# Designing a minibinder against CoaBC

A phenylalanine side chain projects from a helix at this site on CoaBC, a bifunctional coenzyme A biosynthesis protein from Pseudomonadota. Variants of a 63-residue minibinder are compared here with the reference, meaning the best design so far. All structures and binding changes are computed predictions, not observations.

Target sequence: MQRRILLGTTGNIGAKDTIQLVELLALTYDVQVVASTPSLAFFDLATARRMTDVHTDDDDWYTWRQRGDQILHITLRNWADLFVIAPLTANTLGKLVSGICDNLLTTTYRAWQVKSKPLLVAPSMNKYMWEHPLTEKQLELLKSWDVGVIPPREKWLAGGDFGPAAMATPEQIVESVESTLSIHKAP

Starting binder: SEEEEDKAEVENFLRFAAEHGHSELLEPPLTEEKIKESVKVLEELGDEDFDELVALFEKVAAQ

In silico complex, binder last:
């Protein structure tokens, strides 16, 4: 049985790579996506849904609020062998370290068993957020919980400015997933 | 090409905005007024990092 990847995507320009990430991961793995509402501004949801299951807060909100049948964040947690969040915005990083779980993605993270299943994050943020002292402390806290941090890359941005913390390339993210799974045996 | 990718990224946002009650933004051209309205739509999504997308609006509008 193929290993199962849950791809979480949050709302900044790095989310434009979501479809490419699904394409690359699906060469080897079973993939499902959990997409925050802001991430939907960056990629075509209909195209992504032709490739795999993409869970959003708006489409499933009423169904999962009805009692009984599906607690979606538990279902996704149990299904996945690895959870990778790409991009991880500064806002979502703050939620992860503080325990705020106000959407499907952050609720799934909050229920994630980091000791038994790997969790990776690919930070993506502007230079001012990246250079803020809080960012380093928050990433170190995630690392102390065995969350893998995929290093961001430097990039010249559309406006000509320098971006020291653009999201890692899709290829780098896939390589990190492969490397992480090679050292974590399937149950 | 880079220009085609930039336009596609902006169009993804404009399509998203049109689906959420801002269909006027999808109509060309991408004017300074439409960029300002697009920023307001982004701000309604919450405190996320949209700076690079906003810069992309300006880049595409200058083409």
């Amino acid at each position: 049985m193929q290993r199962r990847i849950l791809l979480g995507t949050t709302g900044n320009i790095g989310a434009k790579d979501t479809i490419q990430l699904v394409e690359l991961l699906a060469l080897t793995y079973d993939v499902q996506v959990v997409a925050s509402t802001p991430s939907l501004a960056f990629f075509d949801l209909a195209t992504a849904r032709r490739m795999t299951d993409v869970h959003t807060d708006d489409d499933d909100w009423y169904t999962w609020r009805q009692r009984g049948d599906q607690i979606l964040h538990i279902t996704l947690r149990n299904w996945a062998d690895l959870f990778v969040i790409a991009p991880l915005t500064a806002n979502t990083l703050g939620k992860l370290v503080s325990g705020i779980c106000d959407n499907l993605l952050t609720t799934t993270y909050r229920a994630w068993q980091v000791k038994s299943k790997p969790l990776l994050v690919a930070p993506s943020m502007n230079k001012y957020m990246w250079e803020h002292p809080l960012t380093e402390k928050q990433l170190e806290l995630l690392k102390s919980w065995d969350v893998g941090v995929i290093p961001p890359r430097e990039k010249w941005l559309a406006g000509g400015d320098f971006g020291p913390a653009a999201m890692a390339t899709p290829e780098q993210i896939v390589e990190s997933v492969e490397s992480t799974l090679s050292i974590h045996k399937a149950p | 090409s880079e220009e085609e990718e930039d336009k596609a990224e902006v169009e993804n946002f404009l399509r998203f905005a049109a689906e959420h009650g801002h269909s006027e933004l999808l109509e060309p051209p991408l004017t300074e007024e439409k960029i300002k309205e697009s920023v307001k739509v982004l701000e309604e999504l919450g405190d996320e990092d949209f700076d690079e997308l906003v810069a992309l609006f300006e880049k595409v509008a200058a083409q």

## F13W, F16I and E48S

Problem: Binder Phe16, in helix 1, rests on target Leu40 and Ala41. Binder Phe13 grazes target Ala41, and binder Glu48 grazes target Gly11 and Asn91. Do F13W, F16I and E48S reduce predicted affinity?

Solution: Yes, they reduce it. No reliable pose emerges, and no single mutation can be blamed.

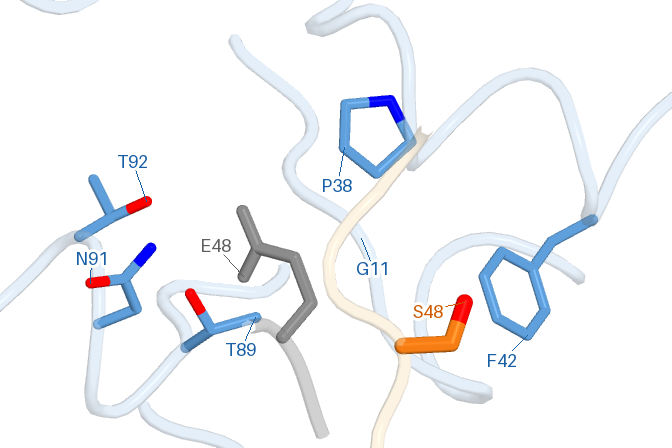
E48S overlaid on the earlier pose near target Gly11 and Asn91, with the old side chain gray, the new one orange and target residues blue. In every panel, a dashed line is a polar contact in that particular model; only those that persist from model to model count as bonds in the text.

## F13T, D49N and F50I

Problem: Binder Phe13 brushes target Ala41. In the binder's loop, Asp49 contacts target Asn12, Met125, Asn126 and Met129, while Phe50 meets target Phe42. Would F13T, D49N and F50I make the complex more or less stable?

Solution: Less stable, by prediction. The binder cannot be placed with confidence, so contacts offer no explanation.

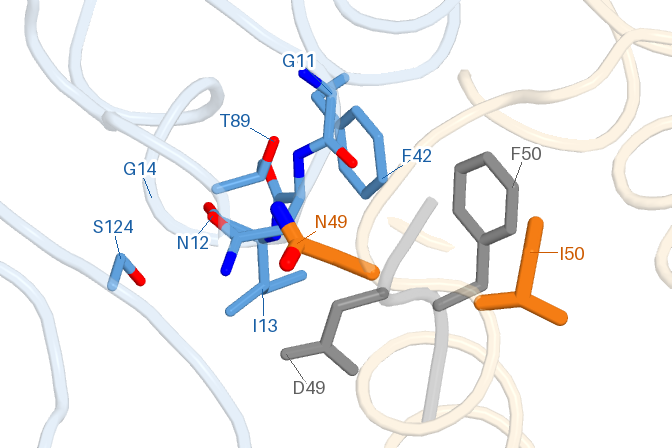
D49N and F50I overlaid on the earlier pose near target Asn12 and Phe42.

## E9L

Problem: Binder Glu9, in helix 1, forms a salt bridge with target Lys16. In which direction does E9L push predicted binding?

Solution: Upward, and this variant becomes the reference. Leu9 lies against target Ile13, Lys16 and Phe42, and the binder shifts. Added nonpolar contact may outweigh the lost salt bridge in this pose.

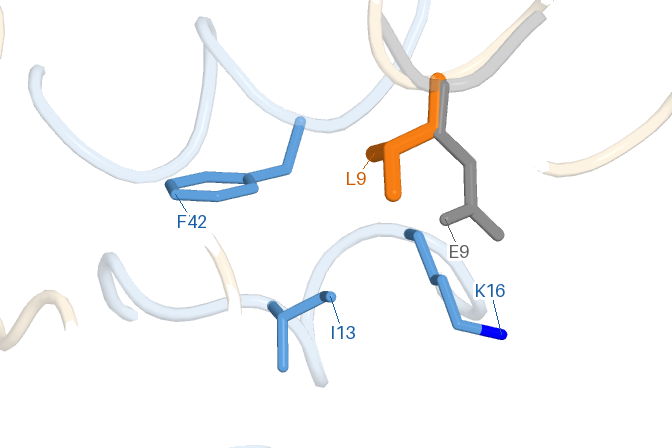
E9L beside target Ile13, Lys16 and Phe42.

## F13I, H20R and F50D

Problem: Binder Phe13 now rests on target Ala41, while binder His20 and Phe50 lack steady partners. Do F13I, H20R and F50D reduce predicted affinity?

Solution: No, they raise it, and all are carried forward. In a shifted pose, binder Ile13 touches target Phe42 and shares a backbone hydrogen bond with target Ala41. Asp50 hydrogen-bonds to target Asn12, and Arg20 skims target Thr37. Both packing and polar pairing may help, but their shares cannot be separated.

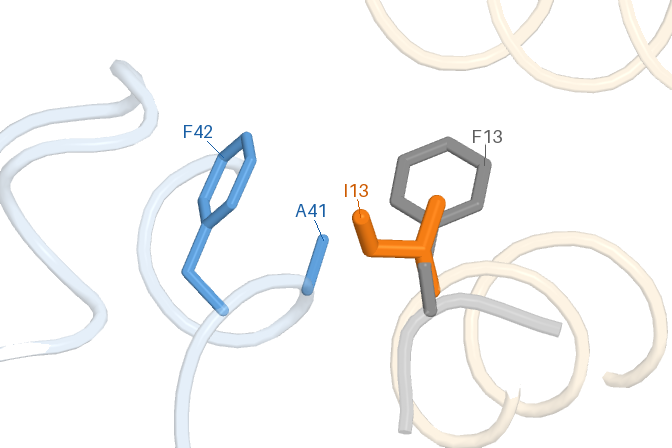
F13I beside target Ala41 and Phe42.

## D50E

Problem: Binder Asp50 hydrogen-bonds to target Asn12. With D50E, would the complex be more or less stable?

Solution: About equally stable in the model, so Asp50 stays. The longer Glu50 finds no lasting contact, suggesting that this hydrogen bond is dispensable.

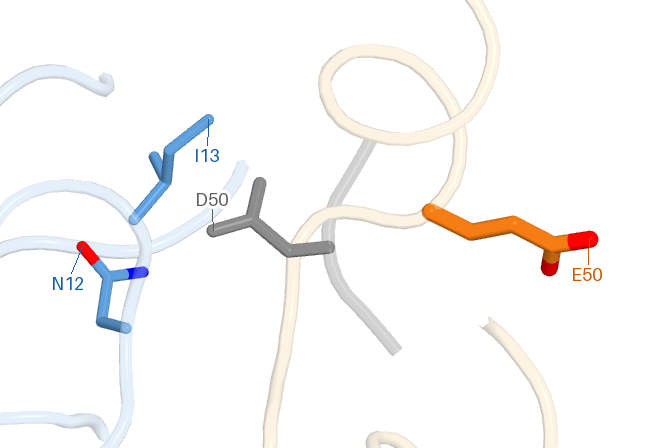
D50E beside target Asn12 and Ile13.

## L9E

Problem: Binder Leu9 contacts target Ile13, Lys16 and Phe42. Which way does L9E push predicted binding?

Solution: Sharply upward, giving a new reference. Glu9 regains its salt bridge with target Lys16. Binder Ile13 reaches target Ile13, and binder Phe16 reaches target Phe42 and Phe43, although binder Asn12 loses hydrogen bonds. Since leucine won earlier, the preference here apparently depends on the intervening mutations.

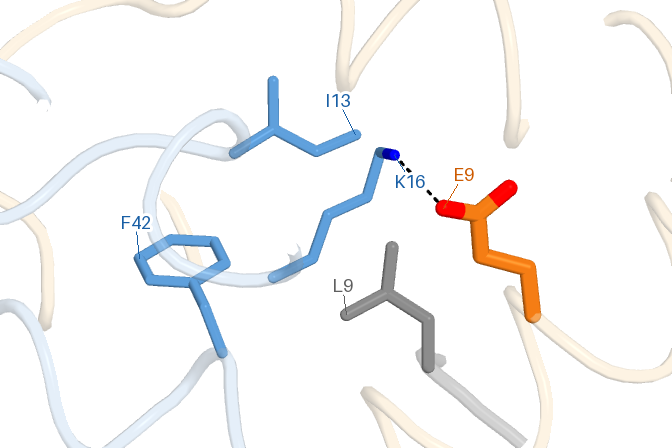
L9E beside target Ile13, Lys16 and Phe42.

## G46F

Problem: Gly46, in the binder's loop, lightly touches target Gly11, Pro38 and Phe42. Does G46F reduce predicted affinity?

Solution: Yes, greatly, and Gly46 stays. No dependable pose results. Perhaps the ring lacks room, or the loop needs a backbone shape that glycine adopts easily.

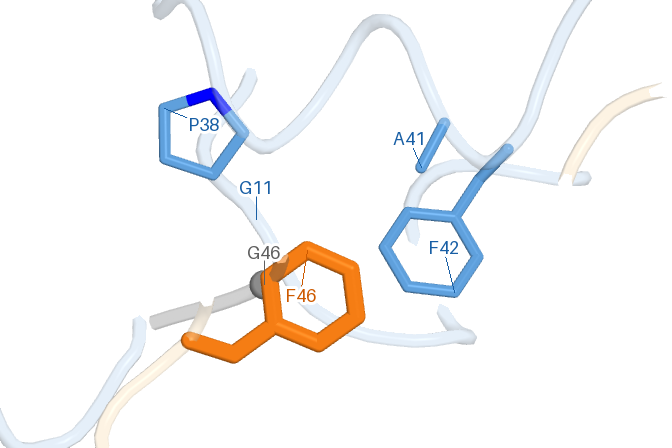
G46F beside target Gly11, Pro38 and Phe42.

## D50W

Problem: Binder Asp50 now sits against target Asn12 and Ile13, hydrogen-bonding to the latter's backbone. Would D50W leave the complex more or less stable?

Solution: Far less stable, the model predicts, so Asp50 remains. The pose is uncertain. Because glutamate is tolerated, tryptophan's bulk or lack of charge is a likelier cause than a missing hydrogen bond.

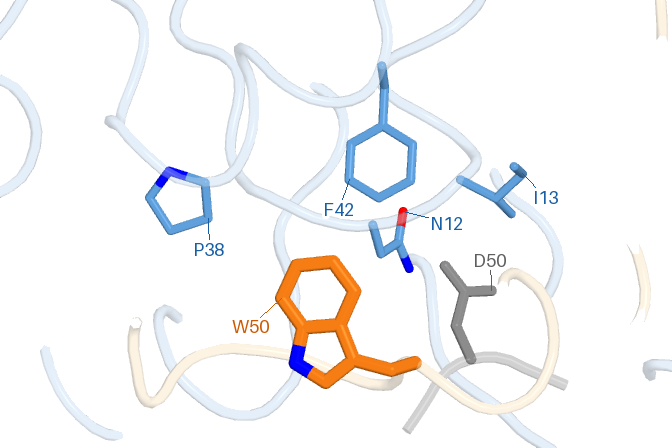
D50W beside target Asn12, Ile13 and Phe42.

## E52F

Problem: Binder Glu52, in helix 3, leans on target Ile13 and forms a salt bridge with target Lys155. In which direction does E52F move predicted binding?

Solution: Steeply downward, and the reference stands. There is no trustworthy pose to inspect, but phenylalanine cannot form the salt bridge, a plausible cause.

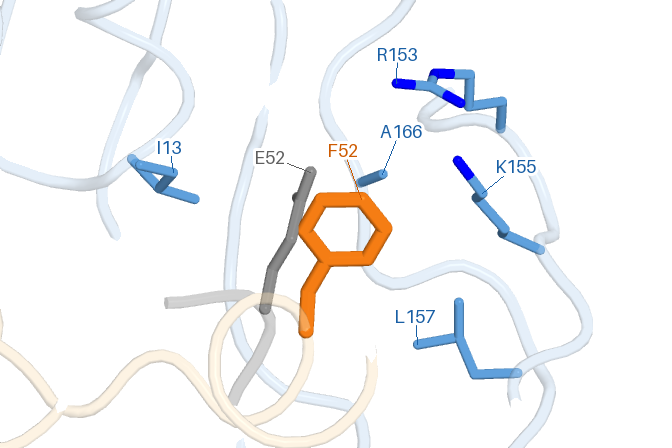
E52F beside target Ile13, Lys155 and Leu157.

## E9Y

Problem: Binder Glu9 pairs its charge with target Lys16. Does E9Y lower predicted affinity?

Solution: Yes, by a wide margin, so Glu9 stays. Tyr9 still touches the lysine but forms no salt bridge. The binder shifts, and its Ile13 and Phe16 lose the packing gained with L9E. In this background, glutamate seems to help position helix 1.

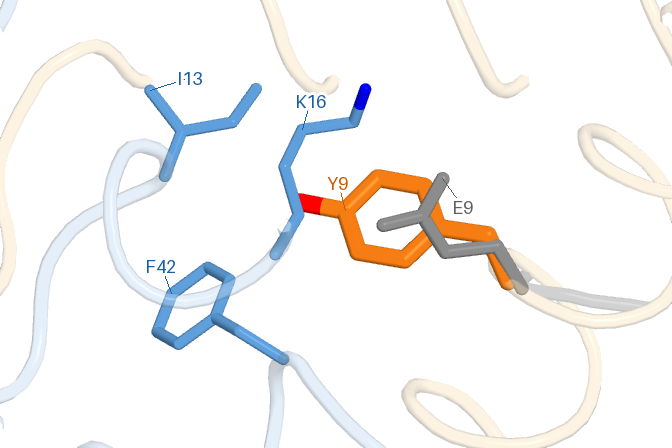
E9Y near target Ile13, Lys16 and Phe42, with the old binder overlaid on the new pose.

## E9L, D47P and E52D

Problem: Binder Glu9 and Glu52 pair with target Lys16 and Lys155, respectively. Binder Asp47, in the loop, hydrogen-bonds to target Gly11, Thr89 and Thr92. Would E9L, D47P and E52D make the complex more or less stable?

Solution: Much less stable, as computed, and none is kept. In a different pose, Leu9 contacts target Ile13, Lys16 and Phe42, Pro47 meets target Asn12, and Asp52 has no steady partner. Losing both salt bridges may matter, but no mutation is isolated.

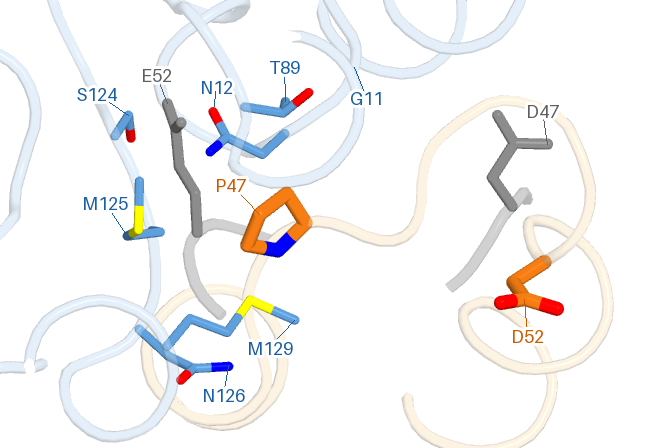
D47P and E52D near target Gly11, Asn12 and Thr89, with the old binder overlaid on the new pose.

## D47V

Problem: Besides its hydrogen bonds to target Gly11, Thr89 and Thr92, binder Asp47 touches target Pro38 and Asn91. Which way does D47V push predicted binding?

Solution: Upward, and Val47 joins the reference. It gives up those bonds and nestles against target Pro38 and Phe42, while binder Asn12 and Ile13 gain hydrogen bonds to the backbone of target Ala41. Valine probably suits this nonpolar patch and may avoid the cost of stripping water from a charge.

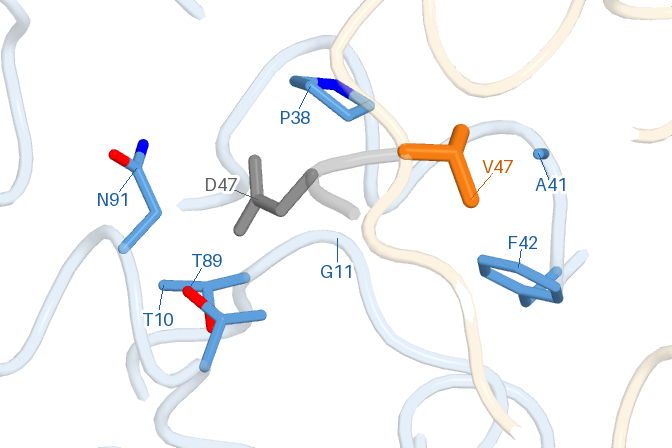
D47V beside target Gly11, Pro38, Phe42 and Thr89.

## E48Q

Problem: Binder Glu48 lies against target Thr89, Ala90 and Met129 and hydrogen-bonds to the target backbone at Gly11, Ala90 and Asn91. Does E48Q reduce predicted affinity?

Solution: Yes, so Glu48 stays. Gln48 keeps much of this network but bonds to target Ser124 instead of Asn91. Target Ala90 and Asn91 begin a helix, where exposed backbone NH groups likely favor a negative charge over a neutral amide.

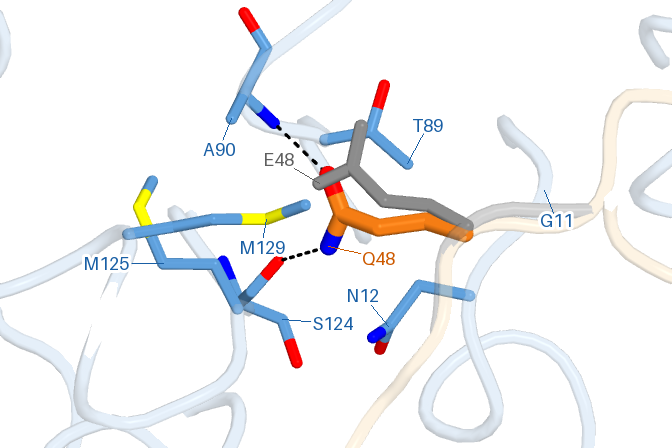
E48Q beside target Thr89, Ala90, Ser124 and Met129.

## D51A

Problem: Binder Asp51, in helix 3, only brushes target Asn126, Lys127, Leu157 and Phe162. With D51A, would the complex be more or less stable?

Solution: About equally stable by prediction, and Asp51 is retained. Ala51 grazes target Leu157 and Asp161, so neither side chain seems to contribute much.

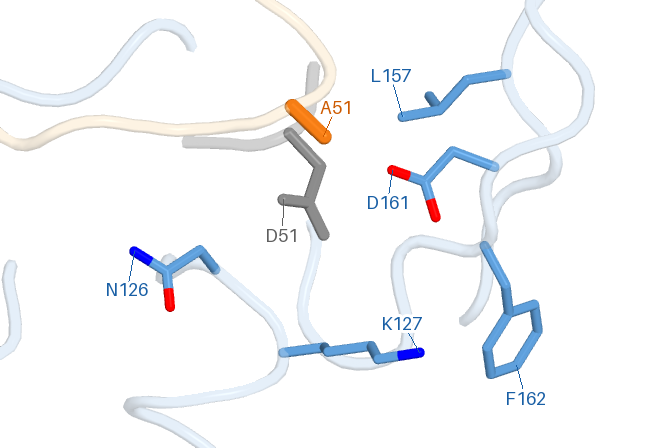
D51A beside target Asn126, Leu157 and Asp161.

## A55E

Problem: Binder Ala55, also in helix 3, rests on target Leu157. In which direction does A55E push predicted binding?

Solution: Nowhere; it stays about level, and the reference is unchanged. Glu55 still touches that leucine, perhaps leaving its charged tip in water.

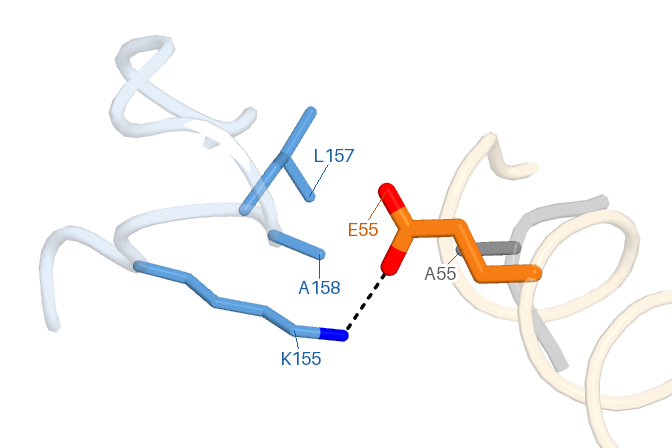
A55E beside target Lys155, Leu157 and Ala158.

## The final design and what this target wants

The best design overall carries F13I, H20R, D47V and F50D, with position 9 back at glutamate. Its predicted binding is far better than that of the start, and its interface is modelled confidently.

Final binder: SEEEEDKAEVENILRFAAERGHSELLEPPLTEEKIKESVKVLEELGVEDDDELVALFEKVAAQ

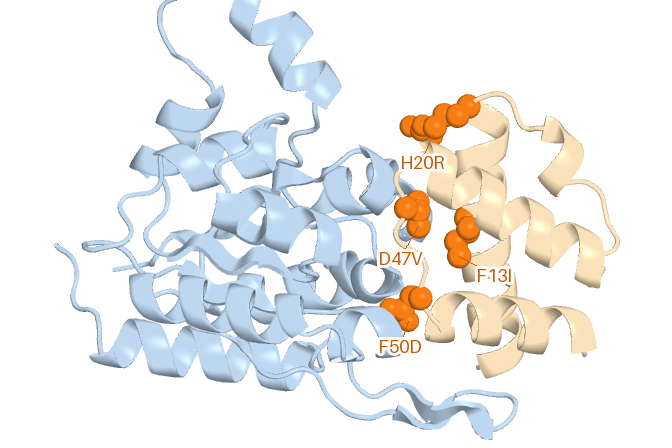
The final complex, with the target pale blue, the binder pale orange and side chains that differ from the start as orange spheres.

The predictions favor nonpolar cover for the target helix spanning Pro38 to Phe42, supplied by binder Ile13, Phe16 and Val47. Binder Asn12 adds hydrogen bonds to the nearby target backbone, and binder Leu53 and Leu56 cover target Ile13, though these binder positions are untested.

They also favor well-placed acids on the binder: Glu9 for target Lys16 in the final background, Glu52 for target Lys155, and Glu48 for the helix beginning at target Ala90. Binder position 50 accepts either aspartate or glutamate, and positions 51 and 55 tolerate the mutations tried. The predictions argue against neutralizing binder Glu48, returning aspartate to position 47, or placing aromatic side chains at positions 9, 46, 50 or 52.